# Mutating a minibinder against an integrase core domain-containing protein

The target was an integrase core domain-containing protein from Alphaproteobacteria, possibly a single domain of the full protein. Its site combined helices near the C-terminus, the tail that follows them, and a neighbouring loop and strand.

Target sequence: MRRENPTYGKEKISIILKRDHGQILNESTVGRLFNHLKLKGLIVNSPSDLRTKRKRNFKGHAKPWTFKDYKTMRLGERVQIDHMTVTKNGICFKHFQAWERRSKFIDTSVYAHAKSSSAKRFLLEFVKQAPFKIHSIQVEGRSEFMAKFEEACEDLGIPLIVLPPKKSTYNGGVERGNRIFREEFYNKNNLLADSIGSMRFELSQAVLKYNSYRPHRALKGLTPLQYIHSHILEAS

Starting binder, 69 residues: MKEILNKLFNELYDAESEKELNRDYYKLMRYIQEKFESGKLSEDEREDFVRLAKYIYRAQMFDIEEAEQ

The two are predicted to dock like this:
């Protein structure tokens, strides 16, 4: 019974380890171990760590990140985008997520690889489906958000904002949304999809349910869709 | 206008069949277009309402299909 404990990440990992192994590991200990393994080179951060030369830099139309108080942001002013790797039902794939701060709105899809072409496809579908105008997109400076993705942002007229490495916590909203889907969608025993296409279909329905039925305390009990509705109506 | 828009959006939320949903959707979309053409809505406002209507339509269609046979 998970629904009364919304805290994720290191705390959730500690709880799982206690249940499954009779051990107590706090979330900070797990985090230190993971970072230690990365520093020793025992785990690979991403395929881009192994790549040689190619255009990995933004073409210069991307803008450096600056702080802005979320209370002054309009709907769609800065949408966070990121991805996570998921393994379920014998397939390994990439879950892309967009998160909008004012409404807590989420959109997602899945792809075999985290290439800039996958990120571009996600962007185009997100822009098509979103119930609000997207004024800018915020990402970490990773290769999937360069090349074809950056070009698509420019073609759409959507400013691309890139976080510096030490500011990754400012993408925390999309990271929390990723944890929701990992814990509540991908962990379901009755999720039987075993292909990218069938997983994408199941995920699209879960996203509609999240936006339509999940109440948020930060929204005074409204769902993301209810918040967007009232906000757009009041602004007109 | 806002009262009528809110009523039309609520009818869209409340649709219980595909037939009702399609009827309510086209009624809402026609009203939005008429108010845009008469100058009562800016282009940006029209686009906002259209984006919202399309999303609600998708969400309600999913609910109707899930509840049916």
């Amino acid at each position: 019974m998970r629904r009364e404990n919304p805290t994720y990440g290191k705390e959730k990992i500690s709880i799982i380890l206690k249940r499954d192994h009779g051990q107590i590991l706090n979330e900070s200990t797990v985090g230190r171990l993971f970072n230690h393994l990365k520093l020793k080179g025992l785990i690979v951060n991403s395929p881009s760590d192994l790549r040689t030369k190619r255009k990995r830099n933004f073409k210069g139309h991307a803008k450096p990140w600056t702080f802005k108080d979320y209370k002054t942001m309009r709907l769609g002013e800065r949408v966070q985008i990121d991805h996570m790797t998921v393994t379920k039902n014998g397939i390994c794939f990439k879950h892309f997520q967009a998160w909008e701060r004012r409404s807590k709105f989420i959109d997602t899809s899945v792809y075999a690889h985290a290439k800039s072409s996958s990120a571009k496809r996600f962007l185009l579908e997100f822009v098509k489906q979103a119930p609000f105008k997207i004024h800018s997109i915020q990402v970490e400076g990773r290769s999937e958000f360069m090349a074809k993705f950056e070009e698509a942002c420019e073609d759409l007229g959507i400013p691309l904002i890139v976080l510096p490495p030490k500011k990754s916590t400012y993408n925390g909203g999309v990271e929390r949304g990723n944890r929701i889907f990992r814990e509540e969608f991908y962990n379901k025993n009755n999720l039987l999809a075993d292909s990218i296409g069938s997983m994408r279909f199941e995920l699209s329905q879960a996203v509609l349910k999240y936006n339509s039925y999940r109440p948020h305390r930060a929204l005074k009990g409204l769902t993301p869709l209810q918040y967007i509705h009232s906000h757009i109506l009041e602004a007109s | 206008m806002k009262e009528i828009l809110n009523k039309l959006f609520n009818e869209l939320y409340d649709a219980e069949s595909e037939k009702e949903l399609n009827r309510d959707y086209y009624k809402l979309m026609r009203y939005i277009q008429e108010k845009f053409e008469s100058g009562k809505l800016s282009e940006d406002e029209r686009e906002d309402f259209v984006r919202l209507a399309k999303y609600i339509y998708r969400a309600q269609m999913f609910d109707i299909e899930e509840a049916e046979q």

Every structure and binding outcome described here was predicted by computation, and none was measured. All mutations were made in the binder, and residues numbered above 100 belong to the target.

The starting design faced the target with helices 1 and 3. Helix 1 lay against target His229 and the tail, while helix 3 stretched from the tail, past the Pro131 loop, to the helix carrying Leu208. Each step was built on the running best and compared with it.

## Helix 3 across the site

In step 1, Arg51Asp greatly reduced predicted binding. Arg51 had rested against the target loop at Pro131, Phe132 and Lys133, whereas the mutant could not be placed reliably. A short, acidic aspartate probably could not cover this loop as the long arginine did. The starting design was kept.

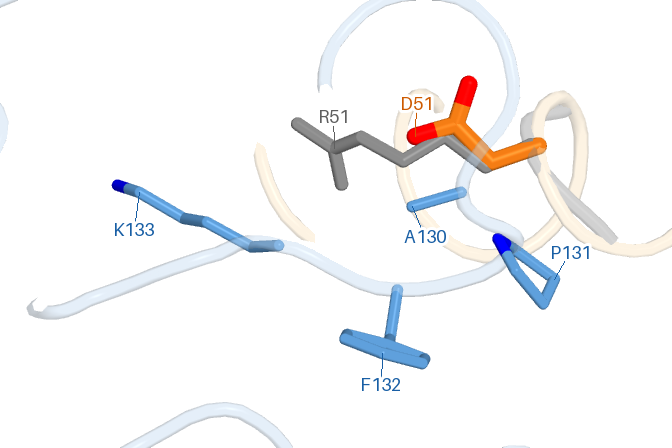
Arg51Asp laid onto the earlier pose near target Pro131, Phe132 and Lys133, with the old side chain gray, the new one orange and target residues blue. In every panel, a dashed line is a polar contact in that particular model; a bond that most other predictions lack is treated as absent in the text.

Step 2, Asp63Ala, ranked far higher and became the running best. Asp63 had leaned on target Tyr213 and hydrogen-bonded to it. Alanine only grazed that residue, while binder Leu52 gained contact with target Ile232. The hydrogen bond may not have repaid the cost of stripping water from a carboxylate, or the smaller side chain may have let the helix settle better.

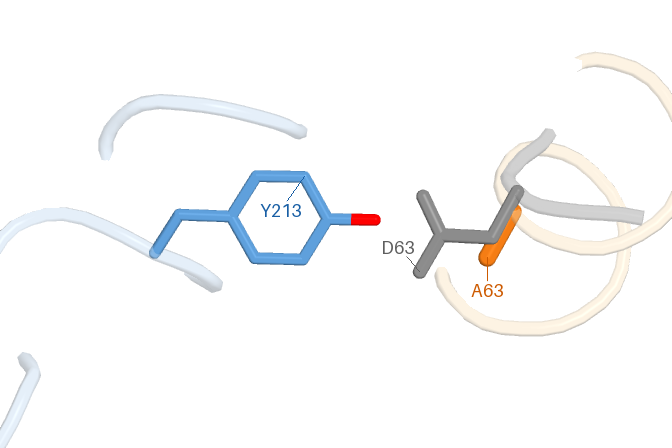
Asp63Ala beside target Tyr213.

Leu52Met/Tyr55Phe, in step 3, made a much poorer predicted binder and was dropped. Leu52 had touched target His229 and Ile232. Tyr55 had sat among Phe105, Pro131, Leu208 and Leu225 and hydrogen-bonded to Asn211. No dependable complex emerged for the mutant. Losing the tyrosine hydroxyl was a plausible cause, but its effect could not be separated from that of the more flexible methionine.

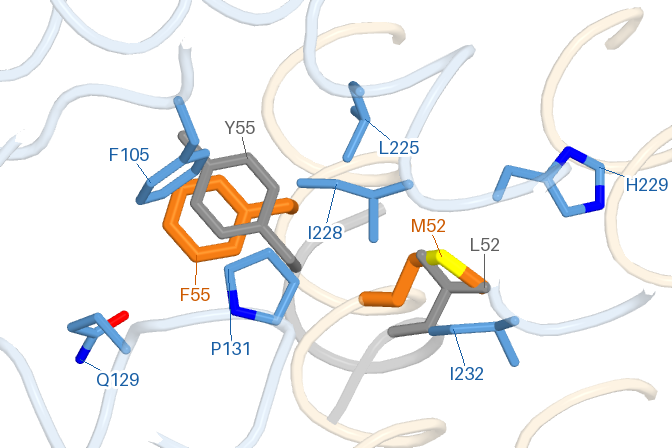
Leu52Met/Tyr55Phe among target Phe105, Pro131, Leu225, His229 and Ile232.

Predicted binding was essentially unchanged by Glu45Asp in step 4, and the mutation was not kept. Both side chains, early in helix 3, touched target Ser236, suggesting that this contact did not need the extra reach of glutamate.

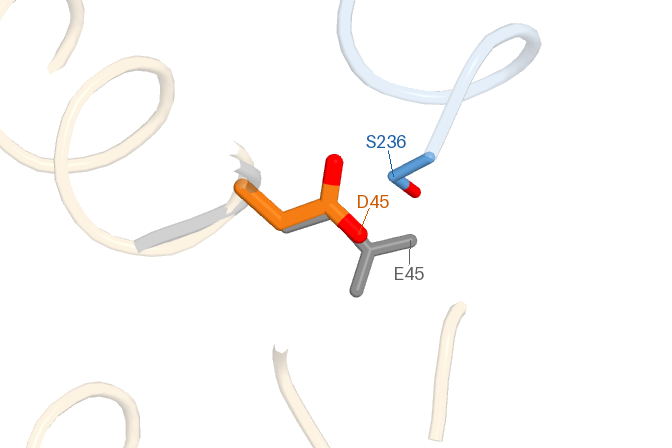
Glu45Asp next to target Ser236.

Step 5, Ala59Met, ranked lower and was set aside. Alanine had only brushed target Leu208, Ser212 and Leu225. Methionine made fuller contact with Ser212 and Leu225, but binder Leu52 lost Ile232. Added bulk here may have nudged helix 3 away from its fit elsewhere.

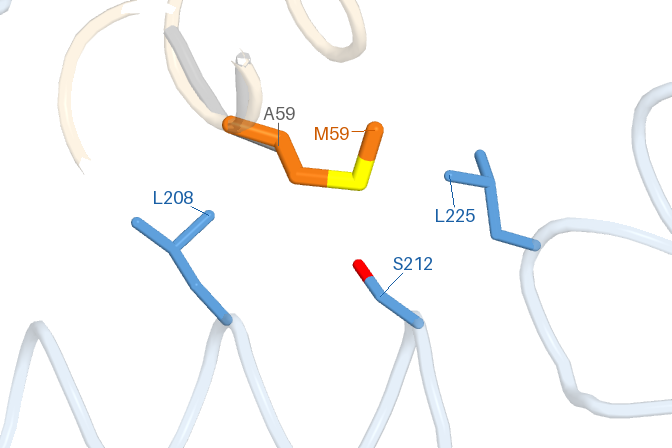
Ala59Met near target Leu208, Ser212 and Leu225, with the old binder laid onto the new pose.

## The target's tail and neighbouring loop

In step 6, Leu5Tyr/Phe49Pro was predicted to impair binding severely and was discarded. Tyr5 on helix 1 met target Leu233 more fully than leucine had. Phe49 had covered Ile232, Leu233 and Ser236, however, and proline scarcely reached Ile232. Binder Glu47 and Asp48 gained contacts with the target loop, while Tyr13 lost His229 and Arg58 lost its packing against Gln129. Proline both removes the ring and tends to distort helices, making it the likelier cause, although neither mutation was tested alone.

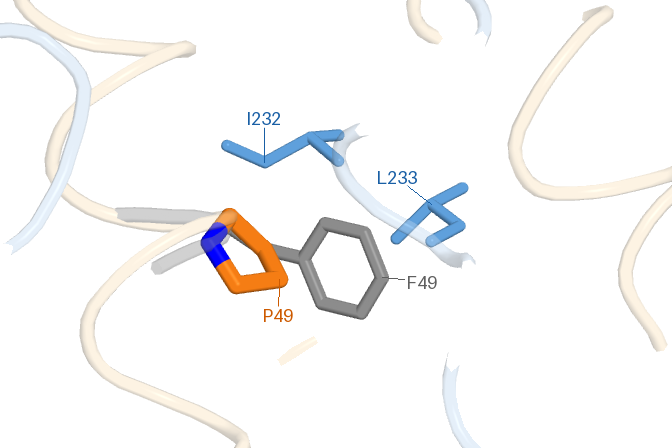
Phe49Pro near target Ile232 and Leu233, with the old binder superimposed on the new pose.

Glu45Tyr/Arg51Trp ranked far lower in step 7, leaving the running best in place. Glu45 had contacted target Ser236, and Arg51 the Pro131 loop. With aromatic rings at both positions, the binder's placement became uncertain. Rigid tryptophan may have fitted the loop poorly, though Tyr45 could also have contributed.

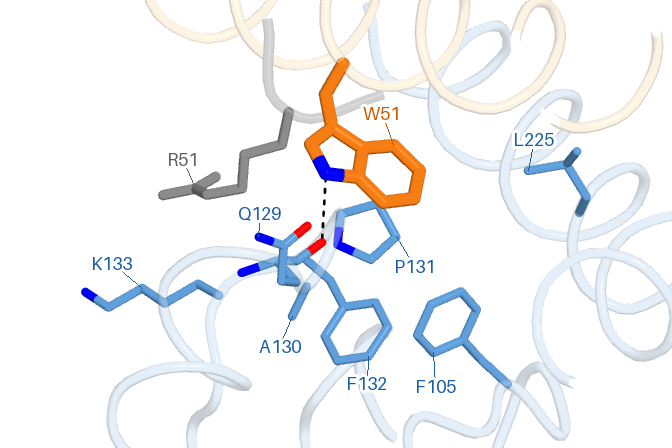
Arg51Trp beside the target segment from Gln129 to Lys133.

Step 8, Phe49Tyr/Leu52Lys, improved predicted binding, and both mutations joined Asp63Ala in the running best. Tyr49 retained only Leu233 from the phenylalanine's contacts with the tail. Lys52 gave up the leucine's contact with target His229, stayed against Ile232, and hydrogen-bonded to the backbone of Ile232 and Glu234. Lysine plausibly suited this spot because its hydrocarbon stem can lie on a nonpolar side chain while its amine reaches exposed carbonyls.

The binder also shifted. Phe9 moved from target His229 to Ile232, Asn10 replaced Tyr13 as the hydrogen-bond partner of His229, and Tyr13 gained Leu225. Tyr55 packed less against Asn211 but kept its hydrogen bond. The improvement could not be assigned to either mutation alone.

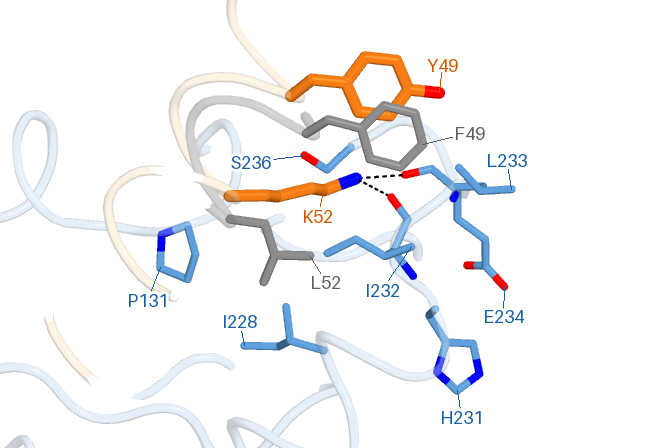
Phe49Tyr/Leu52Lys alongside target Ile232, Leu233, Glu234 and Ser236.

## Helix 1 and the margins of the interface

Phe9Ala/Glu45Met, in step 9, was expected to reduce affinity sharply and was not adopted. Phe9 on helix 1 had lain against target Ile232, whereas Glu45 no longer had a lasting target contact. The mutant yielded no trustworthy binding mode. Removing the ring from its nonpolar partner seemed the more likely reason.

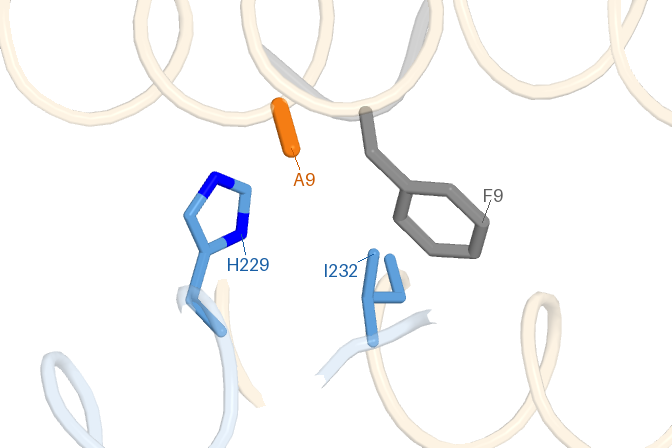
Phe9Ala facing target His229 and Ile232.

Step 10 introduced Tyr13Ala/Arg51Lys, which ranked far lower and was dropped. Tyr13 had bridged target Leu225 and His229, and Arg51 had lined the Pro131 loop. The mutant complex was too uncertain to interpret. Alanine removed a broad packing surface, and lysine preserved the charge but not the flat guanidinium group, so either change could have mattered.

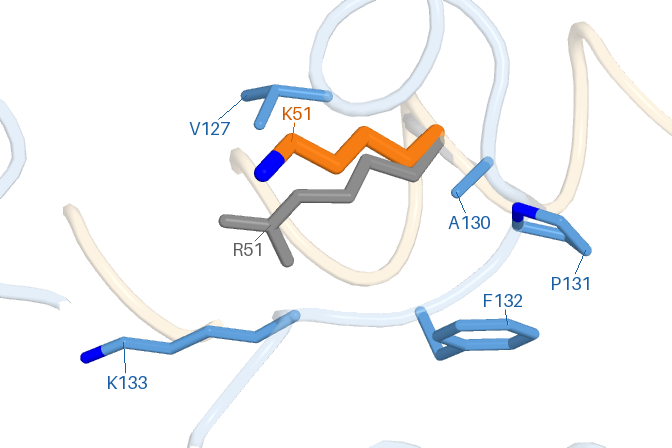
Arg51Lys laid onto the earlier pose beside target Pro131, Phe132 and Lys133.

With Phe36His/Glu45Met in step 11, predicted binding stayed about level, and the running best stood. Neither position 36 on helix 2 nor position 45 engaged the target steadily before or after, although the pose moved. Tolerance of Met45 here pointed to Phe9Ala as the main cause of the decline in step 9.

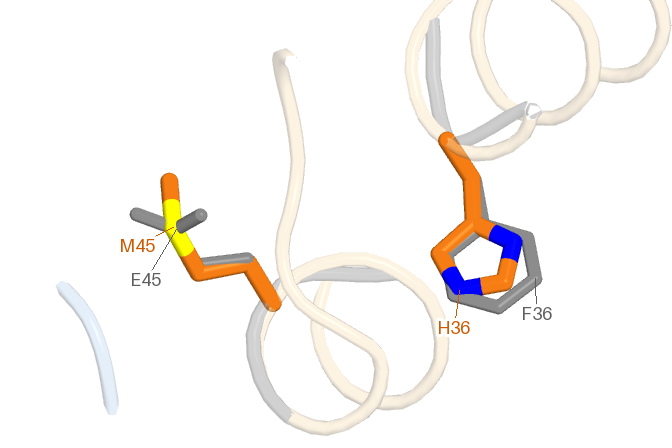
Phe36His/Glu45Met with the old binder laid onto the new pose and no target residue near enough to draw.

Step 12, Glu43Ala, also left predicted binding about the same and was not carried forward. At the start of helix 3, neither side chain made a persistent target contact, which probably explained why losing the charge mattered little.

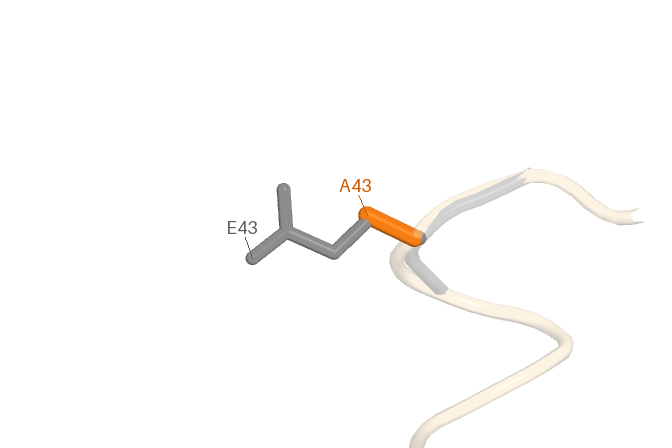
Glu43Ala, with no target residue close enough to show.

## Contacts with the target's helices, loop and tail

In step 13, Tyr13Ser/Phe62Ser gave a far poorer predicted binder and was rejected. Tyr13 had covered target Leu225 and His229, while Phe62, late in helix 3, had lain across Gln205, Leu208 and Lys209. No convincing arrangement was found for the mutant. Small polar serines presumably could not replace the rings' packing, though the share of each loss was unknown.

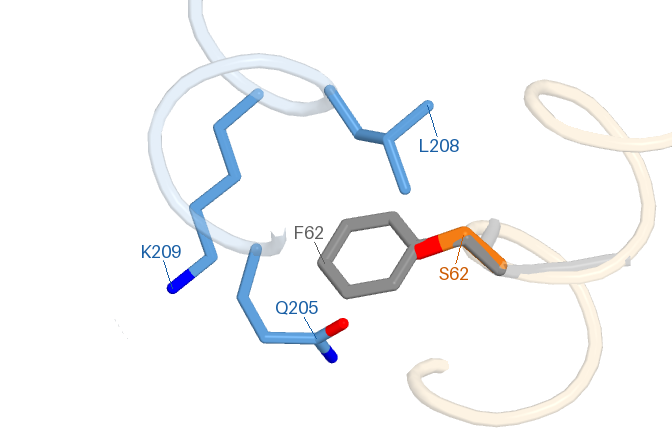
Phe62Ser laid onto the earlier pose against target Gln205, Leu208 and Lys209.

Predicted binding was strongly reduced by Phe9Val/Arg58Glu in step 14, so neither mutation was kept. Phe9 had contacted target Ile232, and Arg58 on helix 3 had hydrogen-bonded to Gln129 while resting on Leu208. The mutant had no well-defined position on the target. Valine offers less reach and favors helices less, and glutamate cannot donate hydrogen bonds as arginine does. Either or both may have been responsible.

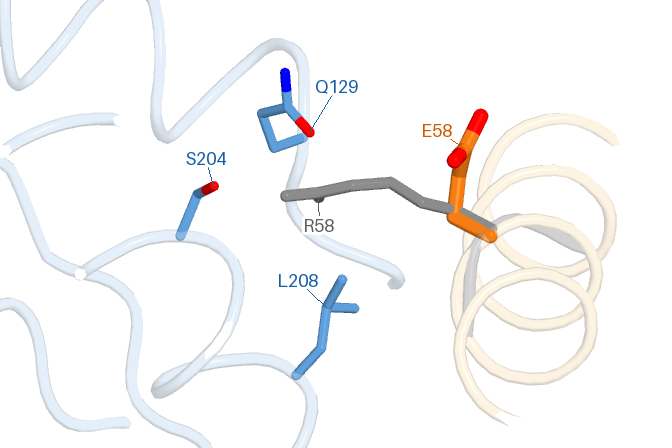
Arg58Glu laid onto the earlier pose near target Gln129, Ser204 and Leu208.

Step 15, Tyr49Ile/Arg51Gln, ranked far below the running best and was discarded. Tyr49 had touched target Leu233, and Arg51 the Pro131 loop, but the new contacts could not be modelled with confidence. The result again fitted a preference for arginine at position 51, although branched isoleucine might also have suited the tail poorly.

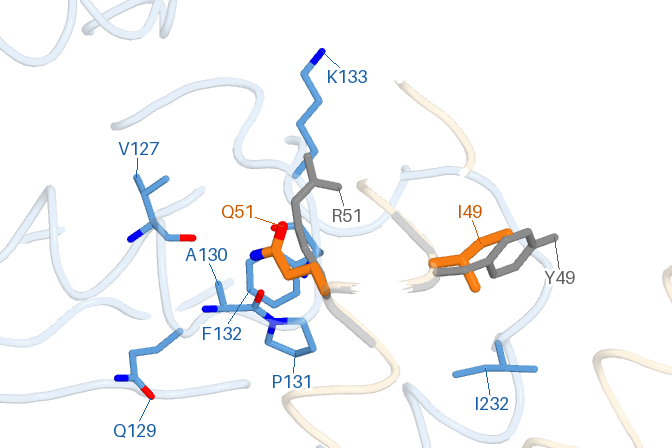
Tyr49Ile/Arg51Gln laid onto the earlier pose near target Pro131, Phe132, Lys133 and Ile232.

Asn10Gln, in step 16, made no appreciable difference to predicted binding, and asparagine was retained. Asn10 on helix 1 had hydrogen-bonded to target His229, which the longer glutamine merely skimmed. That bond therefore appeared to contribute little.

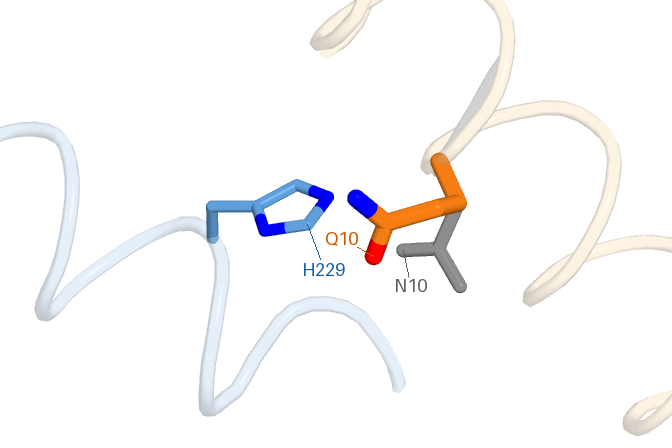
Asn10Gln beside target His229.

In step 17, Tyr13Gln/Lys52Ile was predicted to impair binding greatly and was not kept. Gln13 made only glancing contact with target Ser212, Gln226 and His229, in place of the tyrosine's packing on Leu225 and His229. Ile52 nestled against Ile228, His229 and Ile232 but could not reproduce the lysine's hydrogen bonds to the tail.

As the pose changed, Phe9 moved from Ile232 back to His229, Leu5 reached Leu233, and Tyr49 reached Ile232. Hydrogen bonds from Asn10 to His229 and from Asp48 to the Ser236 backbone disappeared. The new nonpolar contacts apparently did not offset the combined losses.

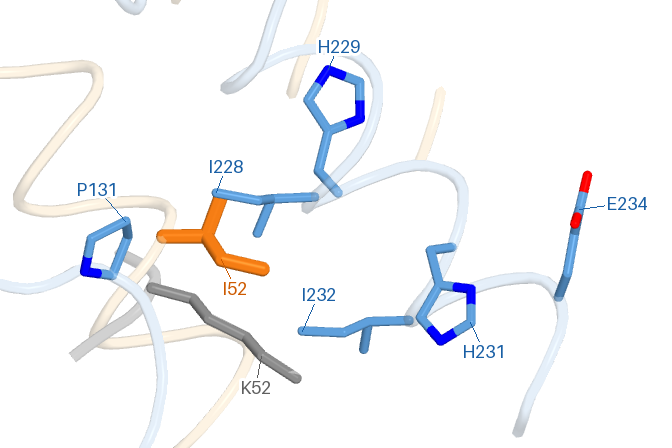
Lys52Ile among target Ile228, His229, Ile232 and Glu234.

## The interface as a whole

The overall best was the design from step 8, carrying Phe49Tyr/Leu52Lys/Asp63Ala. It ranked far higher than the start, and its interface was predicted with confidence.

Final binder: MKEILNKLFNELYDAESEKELNRDYYKLMRYIQEKFESGKLSEDEREDYVRKAKYIYRAQMFAIEEAEQ

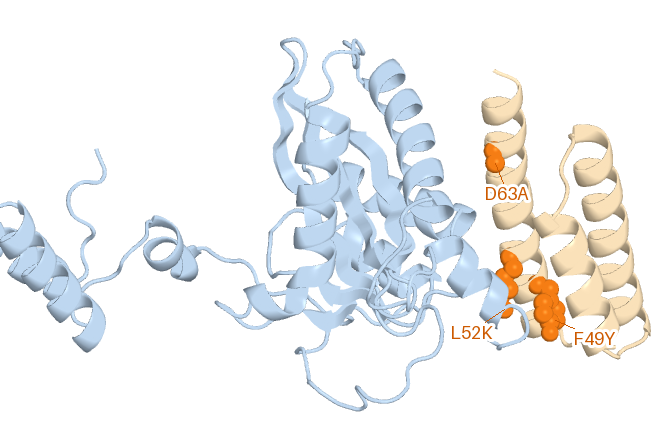
The whole final complex, with the target pale blue, the binder pale orange and side chains that differ from the start as orange spheres.

The predictions favored a binder that presented aromatic side chains to the target's nonpolar patches: Phe9 on Ile232, Tyr13 on Leu225 and His229, Tyr49 on Leu233, and Phe62 by Leu208. Tyr55 occupied the centre, combining packing with a hydrogen bond to Asn211. Long basic residues completed the surface, with Arg51 along the Pro131 loop, Lys52 reaching the tail backbone, and Arg58 at Gln129. Most of this evidence came from paired mutations, and among these positions only Arg51 was changed alone.

Alanine was favored over methionine at position 59 and over aspartate at position 63, even though the larger residues made more local contact. Positions 10, 36, 43 and 45 each tolerated a substitution without predicted gain. The predictions argued against replacing Arg51, putting proline within helix 3, or trading the interface aromatics for smaller side chains.